# Side-chain replacements in a minibinder against a DinB-like protein

The target was a DinB-like domain-containing protein from Bacillales.

Target sequence: MNSTDSYKRKAYVKERNDRMNQHKKDILSHYNHSIAFADSLKSVSEDEWRTPIGEGKWTVAEVIGHFVPWDEFVLHQRLPYFFSTEELPKGPDAEETNHRAASKAREDSQEKTIDGFISARTALCKAVGEIPDEKWERTFTIGKTTLSLSQYLKGLKDHDEHHFSQIKNALK

Starting minibinder: MESEELKELKKKYEKLKEAHEKGDKEKFEDLAEDLIADMKKNDGLKKYVIKLNIILIIFEFDGDAKKVLSNIEKILQ

Co-folded model of the target and the binder:
Amino acid sequence: MNSTDSYKRKAYVKERNDRMNQHKKDILSHYNHSIAFADSLKSVSEDEWRTPIGEGKWTVAEVIGHFVPWDEFVLHQRLPYFFSTEELPKGPDAEETNHRAASKAREDSQEKTIDGFISARTALCKAVGEIPDEKWERTFTIGKTTLSLSQYLKGLKDHDEHHFSQIKNALK
Amino acid sequence: MESEELKELKKKYEKLKEAHEKGDKEKFEDLAEDLIADMKKNDGLKKYVIKLNIILIIFEFDGDAKKVLSNIEKILQ
Repeated sequence: MNSTDSYKRKAYVKERNDRMNQHKKDILSHYNHSIAFADSLKSVSEDEWRTPIGEGKWTVAEVIGHFVPWDEFVLHQRLPYFFSTEELPKGPDAEETNHRAASKAREDSQEKTIDGFISARTALCKAVGEIPDEKWERTFTIGKTTLSLSQYLKGLKDHDEHHFSQIKNALK
Repeated sequence: MESEELKELKKKYEKLKEAHEKGDKEKFEDLAEDLIADMKKNDGLKKYVIKLNIILIIFEFDGDAKKVLSNIEKILQ
């Protein structure tokens, strides 16, 4: 190997590592922002907290509450198994899970629901941060669907941001 | 003119719509995965597979079949 080839290989590795670090930084930044956003919702009135995000849709409470079982599912049933198997089972039924979470959010106080979200999201953020950088572009399969960890977490971030936009719009 | 492969993908899309209309969520998800897997085998369509896989992961959480259907339909046009 001559010096030119060695130099090119080092540059390629650095560029790849910078890209992997940026995906991780973006996800962790998102989780920290989402925690701060949820905490800020403690200052809205009970009437605002129970306001539907649209006609016939969930209230702000129900939207925040529904994240809890999904964050716990990702933390306990997805992340630990990404790197121990190539094939993962599908998640629980979305309609049943969401219905149960919405019902719980209607019964719980505003503070209890927000604290539940912050607790679950904080644990998830810590676990994601502990995943080694080199593993972020490794792939896994759910059913017949194959994604990298970075693609999977980017999808979850997009889902979060969609709901946060719905909440912000409802509270204007 | 449409290839036989594209015609077959469009037939699978119609079955996917039918599963949604019947409220058969398990069949809907299985058909969507099968359709996306077939798209992966096609050089012209495999570039959309990552986007559709992300949409299918989000469907796992929100159950939004219309978003899955609209994205696949746009790609198969």

All structures and changes in binding described here came from prediction, not measurement.

## 1. Asparagine 53 to valine

Asn53, on the binder's third helix, lay against the target's Thr145 and Leu147 and hydrogen-bonded to the backbone of Thr146. The valine mutant was predicted to bind far worse, so the starting design remained the template. No reliable pose emerged. A branched, nonpolar side chain may have been a poor match for this spot beside the target's strand.

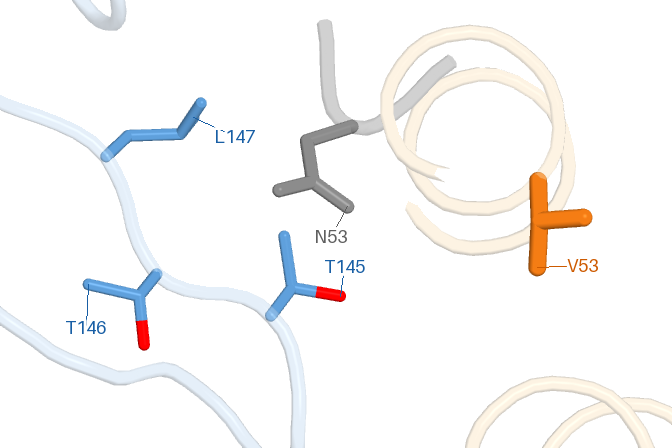
Asparagine 53 (gray) to valine (orange), overlaid on the earlier pose, with target Thr145, Thr146 and Leu147 in blue. Dashes in these pictures mark polar contacts in a single prediction; the text counts only contacts that most of the models share.

## 2. Isoleucine 57 to tryptophan

One turn along the helix, Ile57 rested on the target's Leu147 and Tyr152. Tryptophan was predicted to be severely damaging and was not kept. The binder could no longer be placed with confidence, perhaps because the indole did not fit the space that isoleucine had filled.

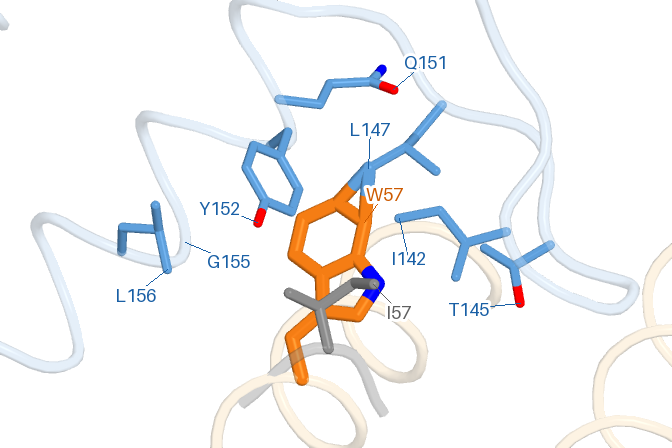
Isoleucine 57 to tryptophan, among target residues including Leu147, Tyr152, Gly155 and Leu156.

## 3. Lysine 67 to valine

Lys67, on the binder's fourth helix, had no lasting contact with the target. Its replacement was expected to enhance affinity, and this mutant became the template.

Val67 made no steady contact either, but the third helix adjusted. Its Ile54, Leu56 and Ile57 picked up the target's Asp158, Thr145 and Gly155, respectively, while Ile50 left Gln151 and Asn53 left Thr145. The benefit was presumably indirect.

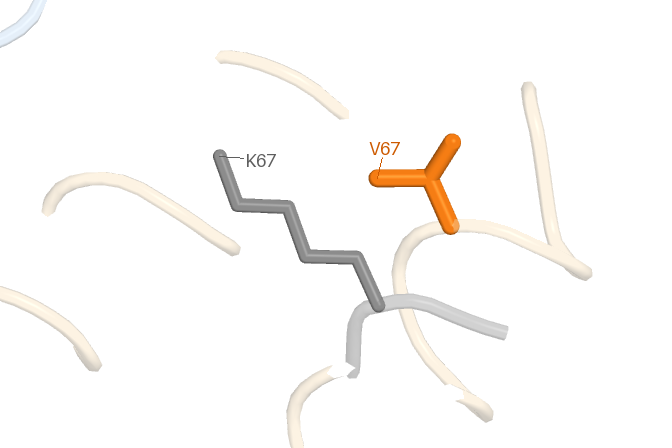
Lysine 67 to valine, with no target residue near enough to be drawn.

## 4. Isoleucine 58 to glutamate

In the new template, Ile58 on the third helix leaned on the target's His159. Glutamate was predicted to destabilize the complex, and isoleucine stayed.

Glu58 touched His159 and hydrogen-bonded to its backbone, but also pressed against the target's Asp158, which lost its contact with binder Ile54. Repulsion between the carboxylates probably outweighed the new bond.

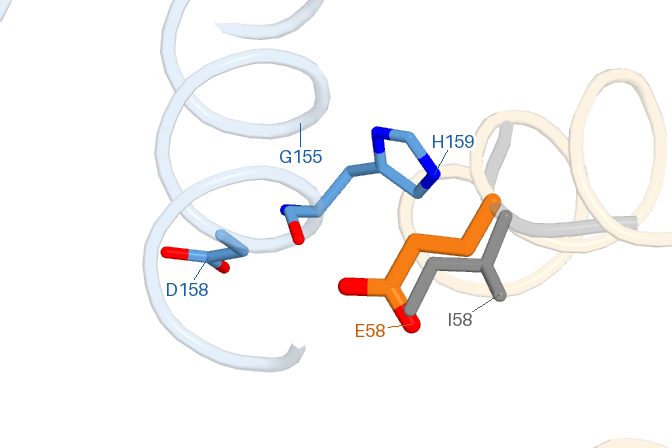
Isoleucine 58 to glutamate, beside target Gly155, Asp158 and His159.

## 5. Phenylalanine 61 to methionine

The ring of Phe61, on the third helix, sat against the target's Trp70, Leu156 and His159, while its backbone hydrogen-bonded to Trp70 and Asn98. With methionine the design was predicted to bind far better, and the replacement joined Val67 in the template.

Met61 kept the same partners. Nearby, binder Ile50, Ile54 and Ile57 gained contacts with the target's Gln151, Lys154 and Leu147, respectively. A flexible hydrophobic chain may have filled the site more comfortably than a rigid ring, letting the helix settle.

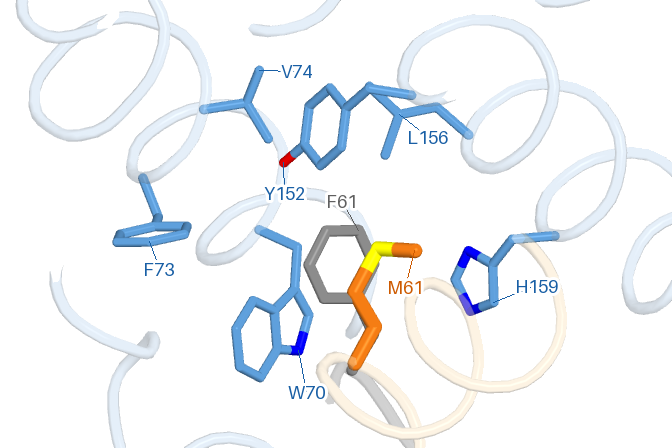
Phenylalanine 61 to methionine, among target residues including Trp70, Leu156 and His159.

## 6. Methionine 61 to serine

Serine next replaced the methionine lodged among the target's Trp70, Leu156 and His159. This was expected to reduce affinity sharply, so Met61 was retained. The mutant had no dependable binding pose. Serine could in principle have made the same backbone hydrogen bonds, which suggested that the site also needed nonpolar bulk.

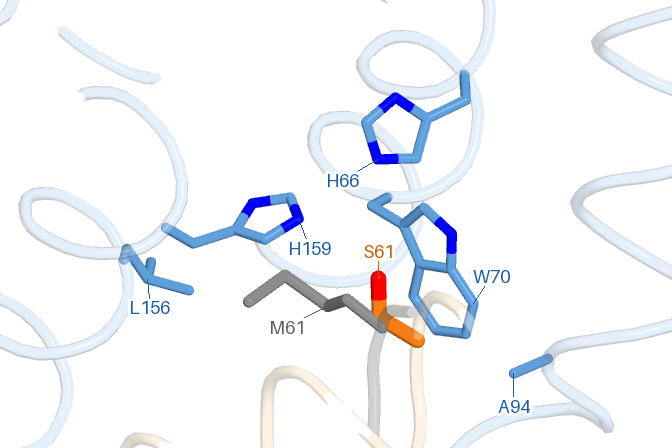
Methionine 61 to serine, overlaid on the earlier pose, with target residues including Trp70, Leu156 and His159.

## 7. Glutamate 33 to asparagine

Glu33, on the binder's second helix, formed a salt bridge with the target's Lys90 and lay along Lys144, hydrogen-bonding to its backbone. Asparagine was predicted to destabilize the complex greatly and was discarded.

Asn33 found no steady partner, the binder shifted, and neighboring Asp34 lost its salt bridge to target Lys144. The shorter, neutral side chain probably lacked the reach and charge to hold this helix in place.

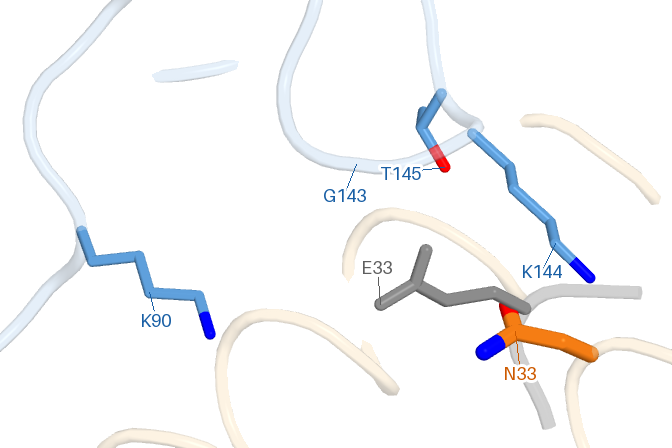
Glutamate 33 to asparagine, with target Lys90, Gly143, Lys144 and Thr145.

## 8. Lysine 40 to leucine

Farther along the second helix, Lys40 only grazed the target's Thr145 and Thr146. The leucine mutant was predicted to bind worse, leaving the template unchanged.

Leu40 just brushed Thr145, while binder Glu33 lost its hold on target Lys144 and Ile50 parted from target Gln151. Those losses may have mattered, since the faint contacts at position 40 explained little.

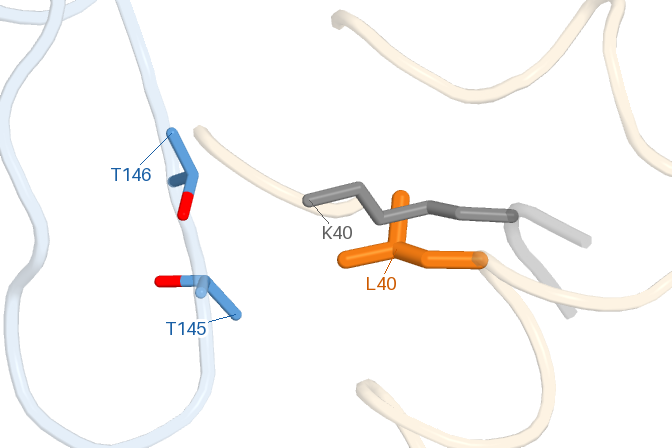
Lysine 40 to leucine, near target Thr145 and Thr146.

## 9. Aspartate 34 to glutamate

Asp34, also on the second helix, was salt-bridged to the target's Lys144. Lengthening it to glutamate was predicted to be tolerated, without a gain, and aspartate stayed. Glu34 had no persistent target contact, so that salt bridge apparently contributed little.

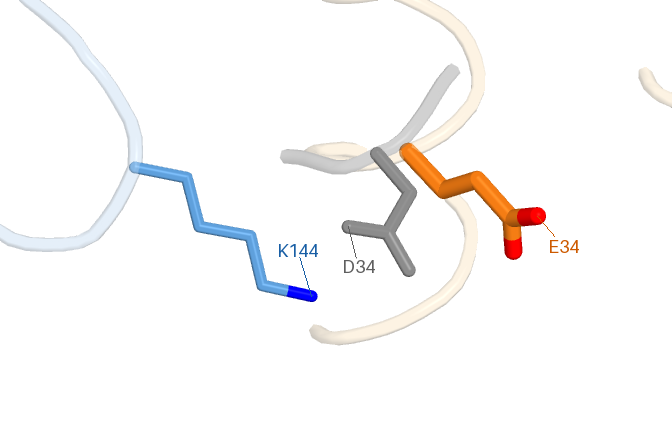
Aspartate 34 to glutamate, near target Lys144.

## 10. Isoleucine 57 to leucine

By now the binder's Ile57 nestled against the target's Leu147, Tyr152 and Gly155. Its isomer leucine was predicted to be highly damaging and was not adopted.

Leu57 held on to Tyr152 alone, and the salt bridge from binder Lys25 to target Glu95 was among the losses elsewhere. Taken with the tryptophan result, this suggested that the site selected for shape as well as hydrophobicity.

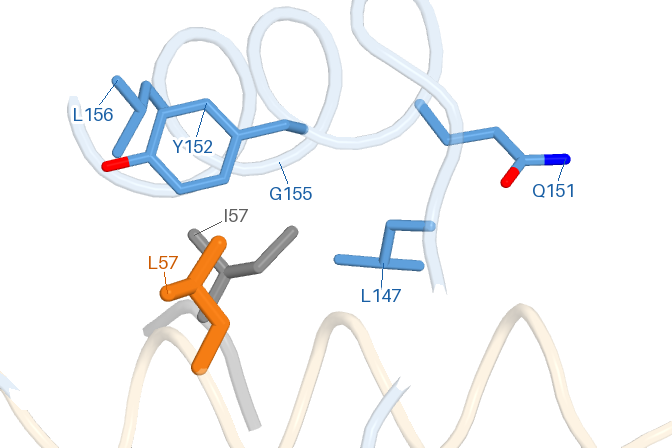
Isoleucine 57 to leucine, among target residues including Leu147, Tyr152 and Gly155.

## 11. Isoleucine 50 to threonine

Earlier in the third helix, Ile50 contacted the target's Gln151. Threonine was expected to reduce affinity substantially, and the template stood.

Thr50 still touched Gln151, but hydrogen bonds from binder Glu33 to target Lys144 and from binder Met61 to target Trp70 disappeared. The local contact did not explain so large an effect; a smaller, more polar residue may have unsettled the helix.

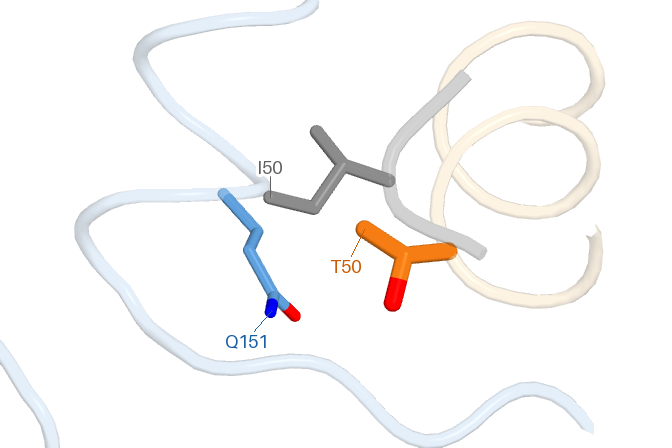
Isoleucine 50 to threonine, beside target Gln151.

## 12. Isoleucine 50 to phenylalanine

The same isoleucine, resting on the target's Gln151, was then replaced by phenylalanine. This mutant was predicted to bind about as well as the template and was not carried forward.

Phe50 preserved the Gln151 contact, although binder Ile54 came away from target Lys154. Position 50 seemed to depend more on nonpolar bulk than on exact shape.

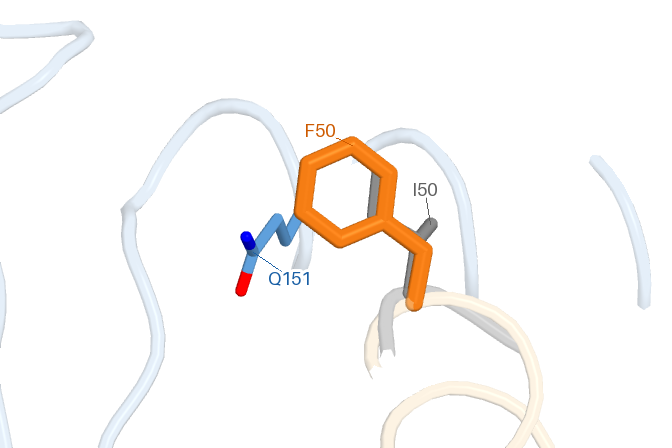
Isoleucine 50 to phenylalanine, beside target Gln151.

## 13. Isoleucine 54 to phenylalanine

Ile54, in the middle of the third helix, faced the target's Lys154, Gly155 and Asp158. Phenylalanine was predicted to be advantageous and entered the template alongside Met61 and Val67.

Phe54 kept Asp158 and reached along the target helix to His159 and His162. Binder Ala37 and Lys40 also met target Lys144 and Thr145, respectively. Laying a ring against the histidines probably paid for the costs: binder Glu33 lost its salt bridge to target Lys90, Ile50 and Ile57 gave up some packing, and Glu29 approached the target's like-charged Asp93.

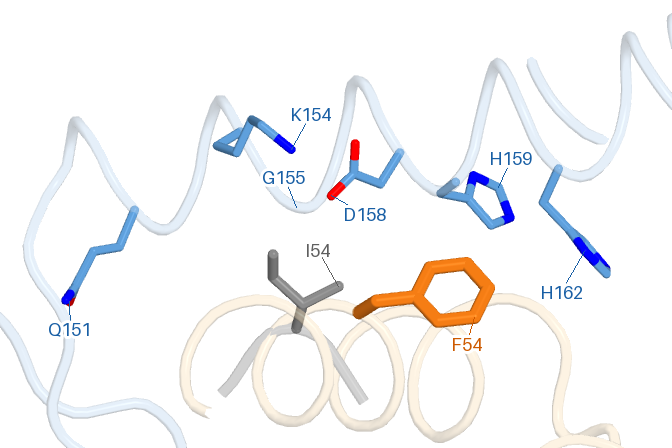
Isoleucine 54 to phenylalanine, with target residues including Asp158, His159 and His162.

## 14. Asparagine 53 to isoleucine

In this template, the binder's Asn53 merely skimmed the target's Leu147 and Gln151. Isoleucine was predicted to destabilize the complex strongly, so asparagine remained.

Ile53 made fuller contact with both residues, yet binder Lys25 lost its salt bridge to target Glu95, and Asp34 no longer lay against target Lys144. Extra local packing was evidently not enough. Like valine, isoleucine is nonpolar and branched at the beta carbon, and either feature may have disturbed how the binder sat.

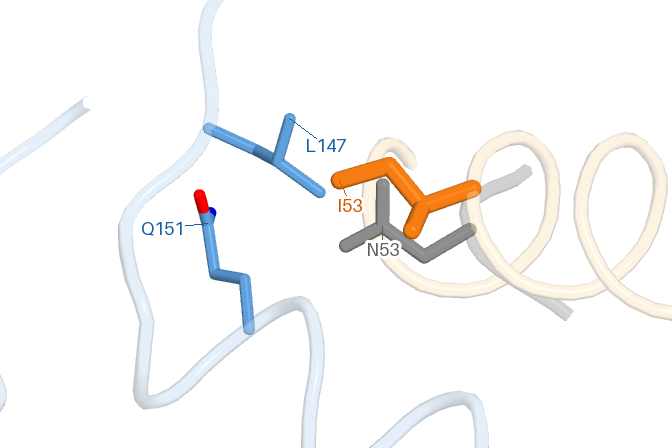
Asparagine 53 to isoleucine, with target Leu147 and Gln151.

## 15. Glutamate 33 to asparagine, with Phe54 present

Binder Glu33 no longer paired with the target's Lys90, but still lay along Lys144 and bonded to its backbone. Here asparagine was expected to reduce affinity, though less severely than before, and it was not kept.

Asn33 scarcely reached the target's Lys144 and Thr145, and binder Lys40 lost a hydrogen bond to the backbone of target Thr146. Glutamate's reach to the Lys144 loop thus appeared valuable even without the salt bridge.

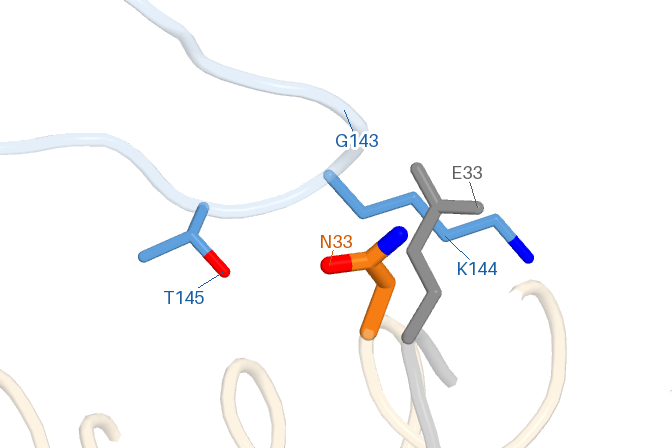
Glutamate 33 to asparagine, with target Gly143, Lys144 and Thr145.

## 16. Aspartate 34 to glutamate, with Phe54 present

Binder Asp34 now rested against the target's Lys144 as well as pairing with its charge. Predicted binding was essentially unchanged by glutamate, and the template was retained. Glu34 made only glancing contact with Lys144, again suggesting that this pairing was dispensable.

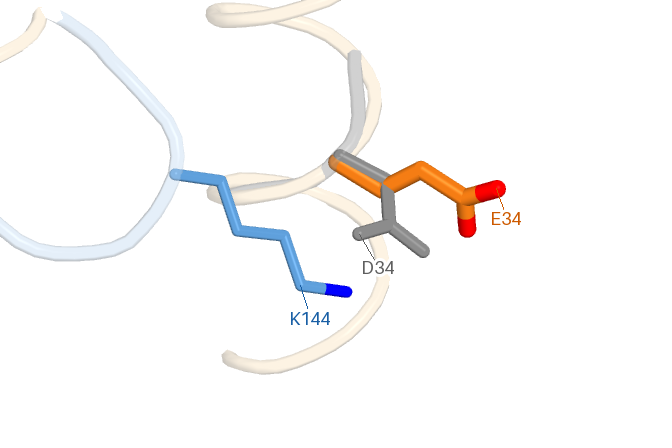
Aspartate 34 to glutamate, beside target Lys144.

## The final design and what the target favored

The best design was mutant 13, which combined lysine 67 to valine, phenylalanine 61 to methionine and isoleucine 54 to phenylalanine. It was predicted to bind far better than the starting design, with a confidently modelled interface.

Final minibinder: MESEELKELKKKYEKLKEAHEKGDKEKFEDLAEDLIADMKKNDGLKKYVIKLNFILIIFEMDGDAKVVLSNIEKILQ

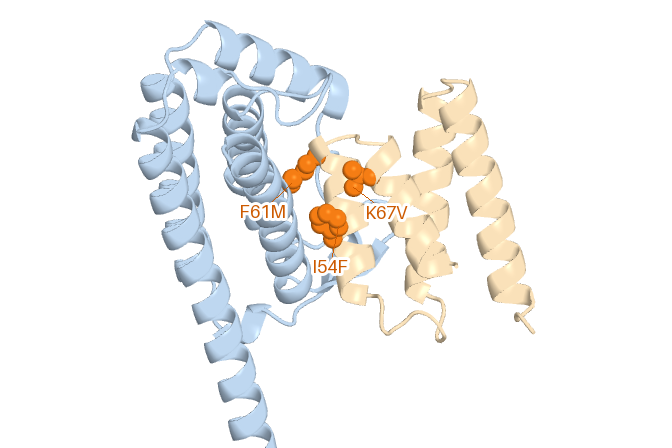
The whole final complex, with the target pale blue, the binder pale orange and the side chains that differ from the start as orange spheres.

The predictions favored a closely fitted hydrophobic face on the binder's third helix. Position 61 did best with flexible methionine against the target's Trp70, Leu156 and His159, position 57 with isoleucine against Tyr152 and Gly155, and position 54 with an aromatic ring against His159 and His162. Position 50 accepted either large nonpolar residue, whereas position 53 preferred asparagine. Away from the interface, valine was favored over lysine at 67.

Polar contacts flanked this face. On the second helix, the predictions favored glutamate at 33, long enough to reach the backbone of target Lys144, lysine over leucine at 40, and either acid at 34. The final model also paired binder Lys25 with target Asp93 and Glu95, Glu60 with target Arg78, and Asp62 with target His66, His159 and His163, although no replacement tested these.

The predictions argued against an acid at 58 beside the target's Asp158, small polar residues at 50 or 61, branched nonpolar residues at 53, and reshaping Ile57, even to leucine.